# Mutations in a minibinder designed against a molybdenum cofactor carrier

The target was a molybdenum cofactor carrier from Glomeromycetes, possibly a single domain of the protein.

Target sequence: MFLTIRSGGQTGVDRATLDAALDYNNTITKDNVKKSFFIHVTGWCPKGRLAEDGSISLRYPLIETPTSLYSERTEWNIRDADATMVLLLSATTPPDHGTNFTIEKANQLQKPSKIIFLDDNIITNINEVLYWINVNKIKTLNVAGSRESNCSGIYIKAYEFVSTLLEKRRTEE

Starting 65-residue minibinder: MASTKMTAAERRQVDRLVRYYERAVAEGRAEKSEYDFLRRIQRAKDGNLSDGQRAGIRKLDRKAR

The site centered on a helical stretch of the target bearing Tyr155, Ile156 and Tyr159, along with the charged Lys157, Glu160 and Glu167. Helical residues Asp19, Asp23 and Lys30 and several loop residues also contributed. All structures and binding outcomes were predictions, with no experimental measurements behind them.

Each variant was compared with its parent, the best design up to that point. Mutated residues belong to the binder, and their contact partners to the target.

## E31S/S33A/G56A

Loop residue Glu31 formed a salt bridge with target Lys157, and Ser33 in helix 2 hydrogen-bonded to the same lysine. Gly56 in helix 3 grazed Ile156. Compared with the parent, E31S/S33A/G56A was predicted to roughly preserve affinity. Ser31 hardly reached Lys157, Ala33 rested against it, and Ala56 packed on Tyr155 and Ile156. New nonpolar contact may have offset the lost polar bonds. The starting design remained the parent.

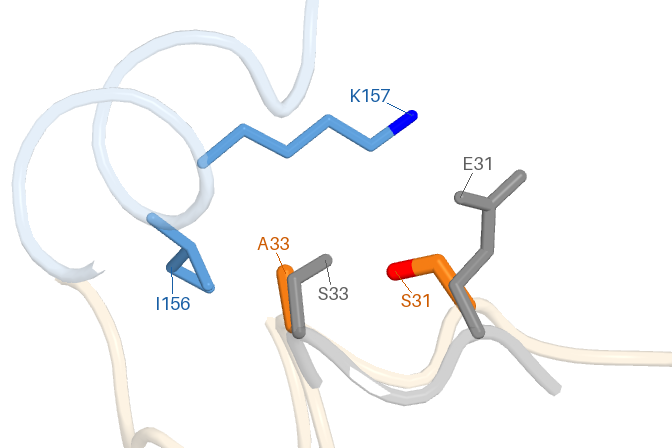
S33A and E31S near Ile156 and Lys157, with old side chains gray, new ones orange and target residues blue. Here and below, any dashes link polar atoms that lie close in one sampled model; the text counts only contacts that most of the models share.

## R40K/D46Q

Arg40 in helix 2 bridged target Glu160 and Glu167 and lay against Tyr159 and Ser163, while loop residue Asp46 paired with Lys30. Here the mutations sharply lowered predicted binding. No reliable pose emerged. Lysine may span two carboxylates less well than arginine, and glutamine lacks aspartate's charge, but these effects were not separated.

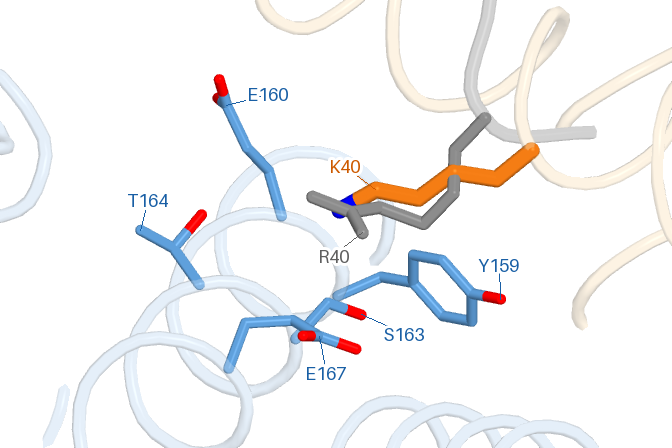
R40K with target Tyr159, Glu160, Ser163 and Glu167.

## S33A/K59Y

Ser33 hydrogen-bonded to target Lys157. Lys59 in helix 3 formed a salt bridge with Glu148, hydrogen-bonded to Ser152 and touched Gly153. The computed verdict on S33A/K59Y was an improved binder, which became the parent. Tyr59 packed across Ser152, Gly153 and Ile156, whereas Ala33 only brushed Ile156 and Glu160. A flat ring plausibly covered this surface better than a flexible lysine, although neither mutation was tested alone.

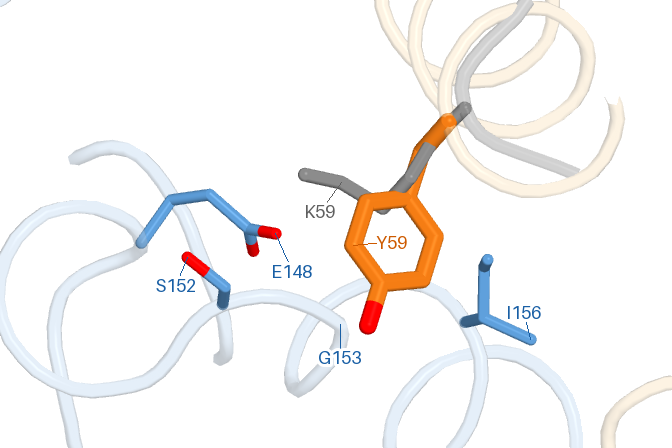
K59Y with target Glu148, Ser152, Gly153 and Ile156.

## D36A/F37Y/R40S

In helix 2, Asp36 sat near the like-charged target Glu160, and Arg40 paired with Glu160 and Glu167. Phe37 packed against Tyr155, Ile156, Tyr159 and Glu160, with a backbone hydrogen bond to the last. Predicted affinity after these mutations turned out much lower. The binder could not be placed with confidence. Losing arginine's salt bridges or crowding the ring with a hydroxyl could have outweighed any relief of repulsion.

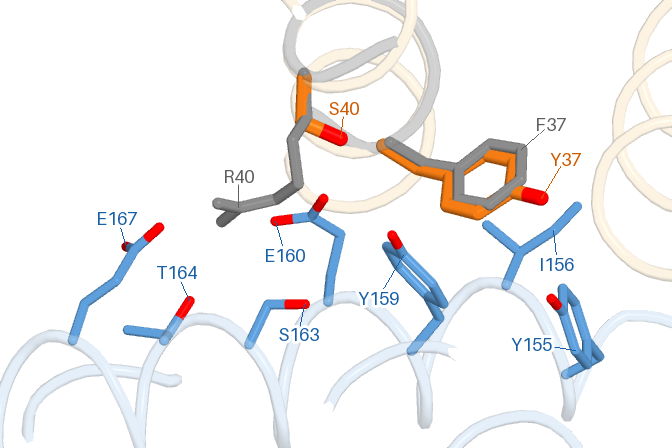
F37Y and R40S laid onto the parent's pose, with target Tyr155, Ile156, Tyr159, Glu160 and Glu167.

## E31S

In this parent, Glu31 made only marginal contact with target Lys157. The predicted effect of E31S was strongly detrimental, leaving no dependable pose. The contacts did not explain this, especially as the first variant had tolerated Ser31 in another background.

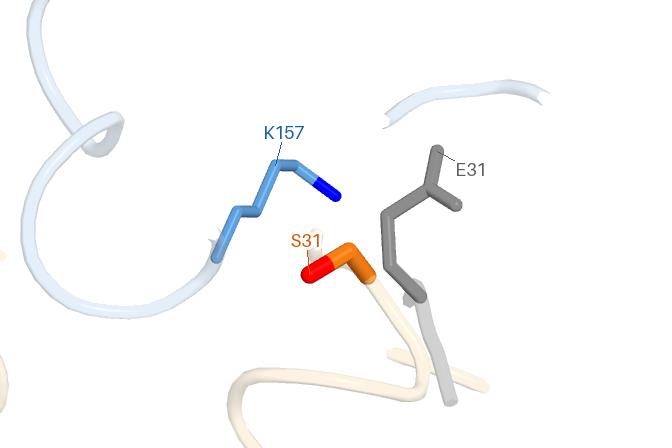
E31S beside target Lys157.

## E31M/F37Y/L60F

Glu31 grazed target Lys157, Phe37 lay against Tyr155, Ile156, Tyr159 and Glu160, and Leu60 in helix 3 packed on Ile156. For this combination, modelled binding worsened greatly. The complex was too uncertain to interpret. Larger side chains at 37 and 60 may have clashed around Ile156, but removing Glu31 had already been costly by itself.

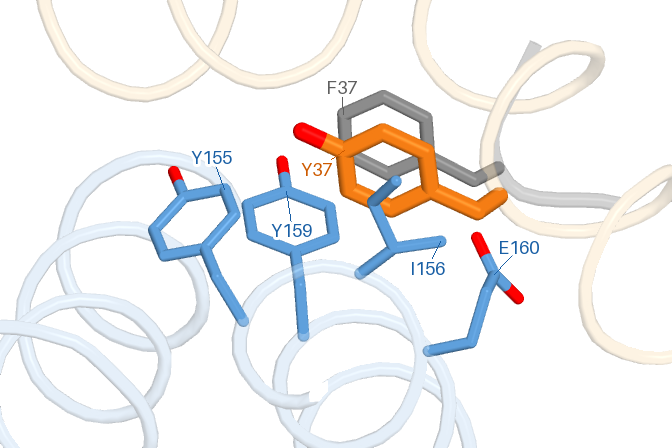
F37Y laid onto the parent's pose, with target Tyr155, Ile156, Tyr159 and Glu160.

## G56L/Y59L

Gly56 just reached target Ile156, and Tyr59 covered Ser152, Gly153 and Ile156. Relative to the parent, G56L/Y59L was predicted to reduce affinity severely. No convincing pose was found. Leucine may have been too bulky at 56, where alanine had fitted, or a poor substitute for the flat ring at 59.

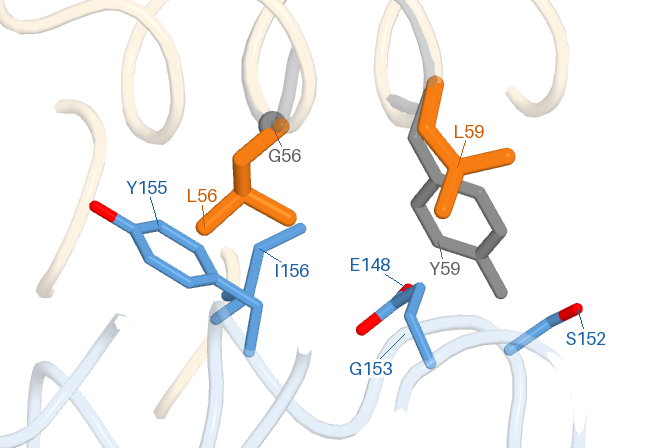
Y59L and G56L laid onto the parent's pose, with target Ser152, Gly153, Tyr155 and Ile156.

## E34I/R40G/K45I

Glu34 in helix 2 brushed target Ile156, Arg40 bridged Glu160 and Glu167, and loop residue Lys45 paired with Asp31. Together, the mutations lowered computed binding steeply. The binder's position became uncertain. Loss of the salt bridges was a plausible cause, and glycine may also have destabilized helix 2.

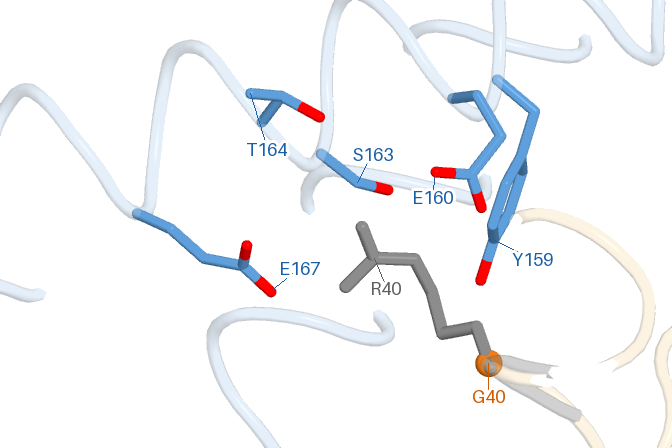
R40G laid onto the parent's pose, with target Tyr159, Glu160, Ser163 and Glu167.

## D36R/A55K/G56A

Asp36 faced the negative charge of target Glu160. In helix 3, Ala55 had no consistent partner and Gly56 skimmed Ile156. This variant was judged an improved binder in the prediction and became the parent. Arg36 packed on Glu160, Lys55 formed a salt bridge with Asp53, and Ala56 contacted Tyr155 and Ile156, although Phe37 lost its contacts with Glu160. Better charge matching and a filled gap probably helped, but their individual shares were unknown.

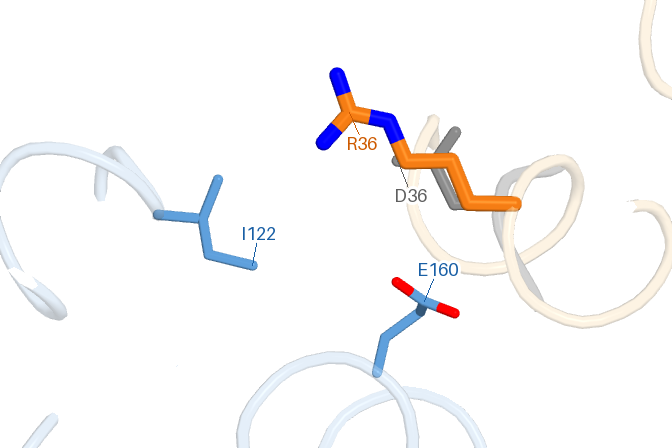
D36R with target Ile122 and Glu160.

## F37L

Phe37 now packed on target Tyr155, Ile156 and Tyr159. Computed affinity following F37L was far lower, and no trustworthy pose remained. Leucine is hydrophobic too, but probably lacked the reach and flat face needed to engage this partly aromatic patch.

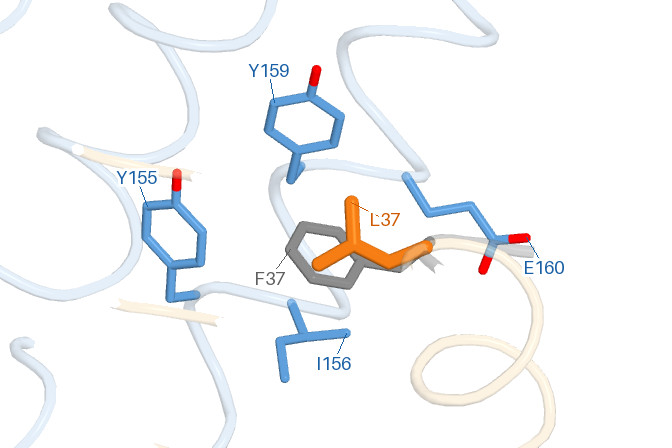
F37L with target Tyr155, Ile156, Tyr159 and Glu160.

## F37W

The parent's Phe37 again lay against target Tyr155, Ile156 and Tyr159. The modelled effect of tryptophan on binding was highly detrimental. The variant had no well-defined placement. Aromatic character was apparently insufficient, perhaps because the larger indole did not fit.

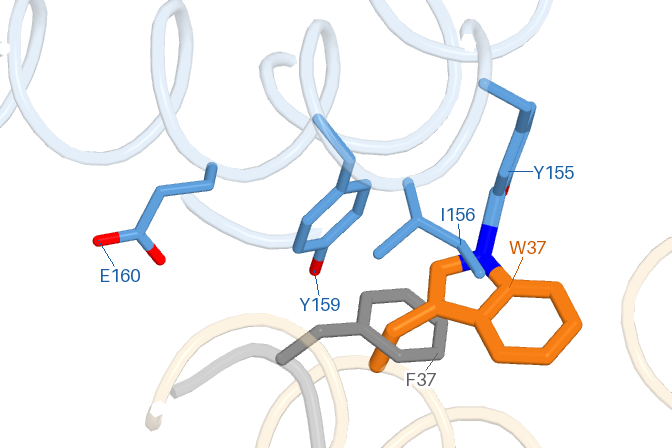
F37W with target Tyr155, Ile156, Tyr159 and Glu160.

## Q53K

Gln53 in helix 3 hydrogen-bonded to target Asp23 and Tyr159 and made a backbone hydrogen bond with Tyr155. With Q53K, predicted binding improved, and the variant became the parent. Lys53 formed a salt bridge with Asp23, packed on Tyr159 and kept the bond to Tyr155. Phe37 regained its Glu160 contacts, while Arg40 lost touch with Ser163. Lysine likely suited this position by offering a charged tip to the aspartate and an aliphatic stem to the tyrosine.

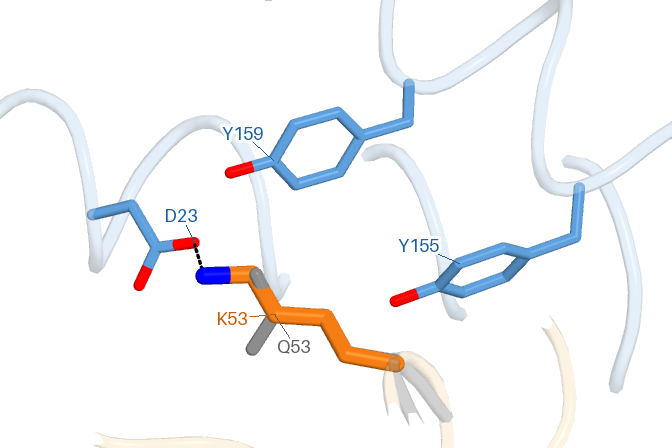
Q53K with target Asp23, Tyr155 and Tyr159.

## A2Y/R40L

Ala2, in the N-terminal loop, lightly touched target Ser57 and Arg59, and Arg40 paired with Glu160 and Glu167. Against the parent, A2Y/R40L was expected to reduce affinity substantially. It yielded no credible pose. Leucine cannot complement the two glutamates, a likely cost, though Tyr2 may have contributed.

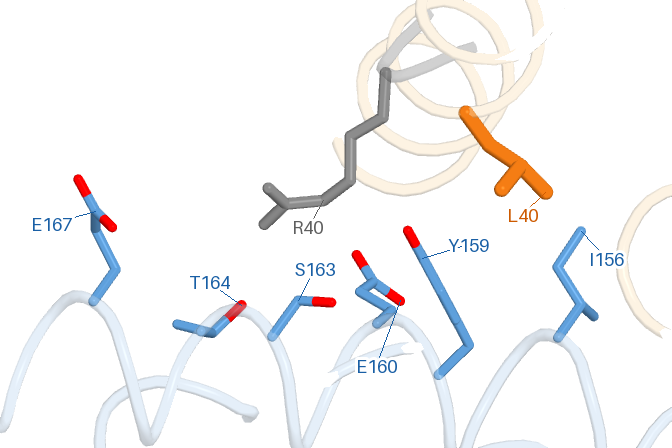
R40L with target Tyr159, Glu160, Ser163 and Glu167.

## F37M

Phe37 contacted target Tyr155, Ile156, Tyr159 and Glu160. Here methionine lowered predicted binding by a wide margin. Met37 still packed on the first three but lost Glu160. Arg40 also lost both salt bridges, and Asp46 no longer packed on Lys30. The rigid phenyl ring may therefore have helped position neighboring parts of the interface.

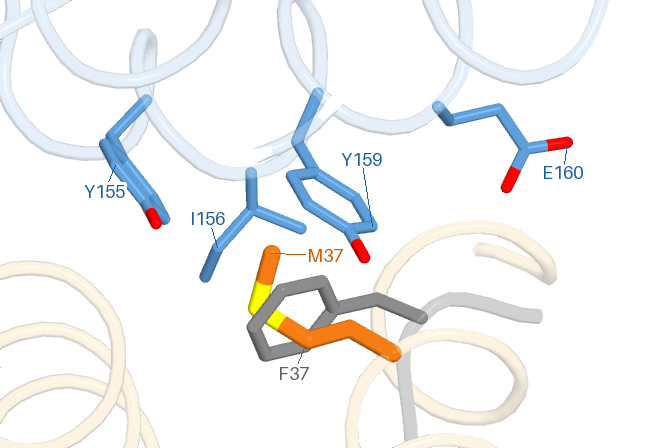
F37M with target Tyr155, Ile156, Tyr159 and Glu160.

## S50A

Ser50, in the binder's second strand, hydrogen-bonded to target Asp19. The computed verdict on S50A was a severely impaired binder, without a reliable pose. Because alanine lacks only the hydroxyl, this hydrogen bond probably served as an anchor.

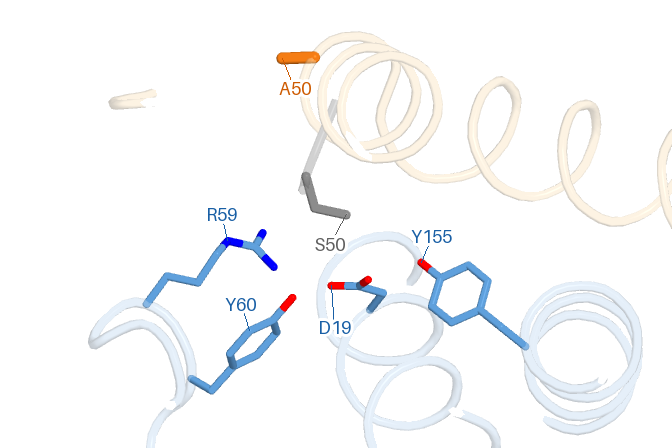
S50A laid onto the parent's pose, with target Asp19, Arg59, Tyr60 and Tyr155.

## F37H/R40L/S50N

Phe37 occupied the target patch around Ile156 and Tyr159, Arg40 bridged Glu160 and Glu167, and Ser50 bonded to Asp19. Predicted affinity after the three mutations was much lower. No confident model of the complex resulted. A more polar ring, a lost charge and a longer hydrogen-bond donor could each have been responsible.

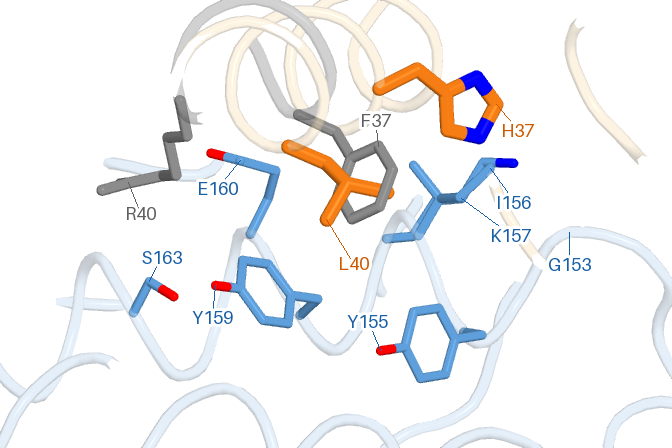
F37H and R40L laid onto the parent's pose, with target Tyr155, Ile156, Tyr159 and Glu160.

## Final design and the target's preferences

The best design carried S33A/D36R/Q53K/A55K/G56A/K59Y. It was predicted to bind far better than the starting design, with a confidently modelled interface in which Arg36 also formed a salt bridge with target Glu160.

Final sequence: MASTKMTAAERRQVDRLVRYYERAVAEGRAEKAEYRFLRRIQRAKDGNLSDGKRKAIRYLDRKAR

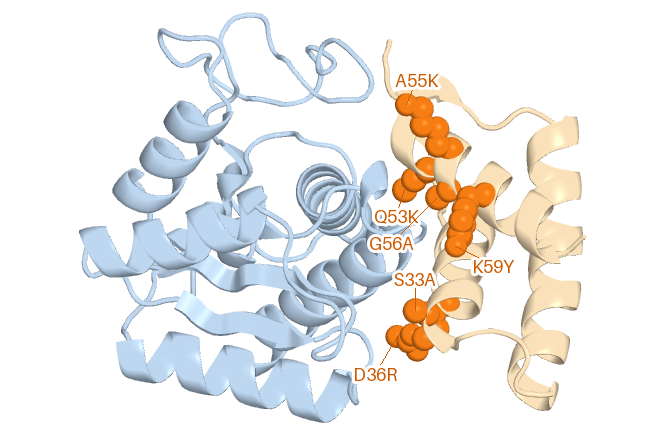
The final complex, with the target pale blue, the binder pale orange and side chains that differ from the start as orange spheres.

The predictions favored a closely fitted nonpolar center over target Tyr155, Ile156 and Tyr159. Binder position 37 called for phenylalanine, since leucine, tryptophan and methionine each fared much worse alone. Small Ala56, flat Tyr59 and Leu60 completed this packing, though their contributions were not isolated.

Around that center, the models favored positive charges facing target acids: Lys53 at Asp23, Lys55 at Asp53, Arg36 at Glu160, and Arg40 between Glu160 and Glu167. Only Lys53 was tested singly, but every variant replacing Arg40 fared poorly. The predictions also argued against removing the Ser50 hydroxyl that met target Asp19, adding much bulk around Ile156, or replacing binder Glu31, which paired with target Lys157 in the final model.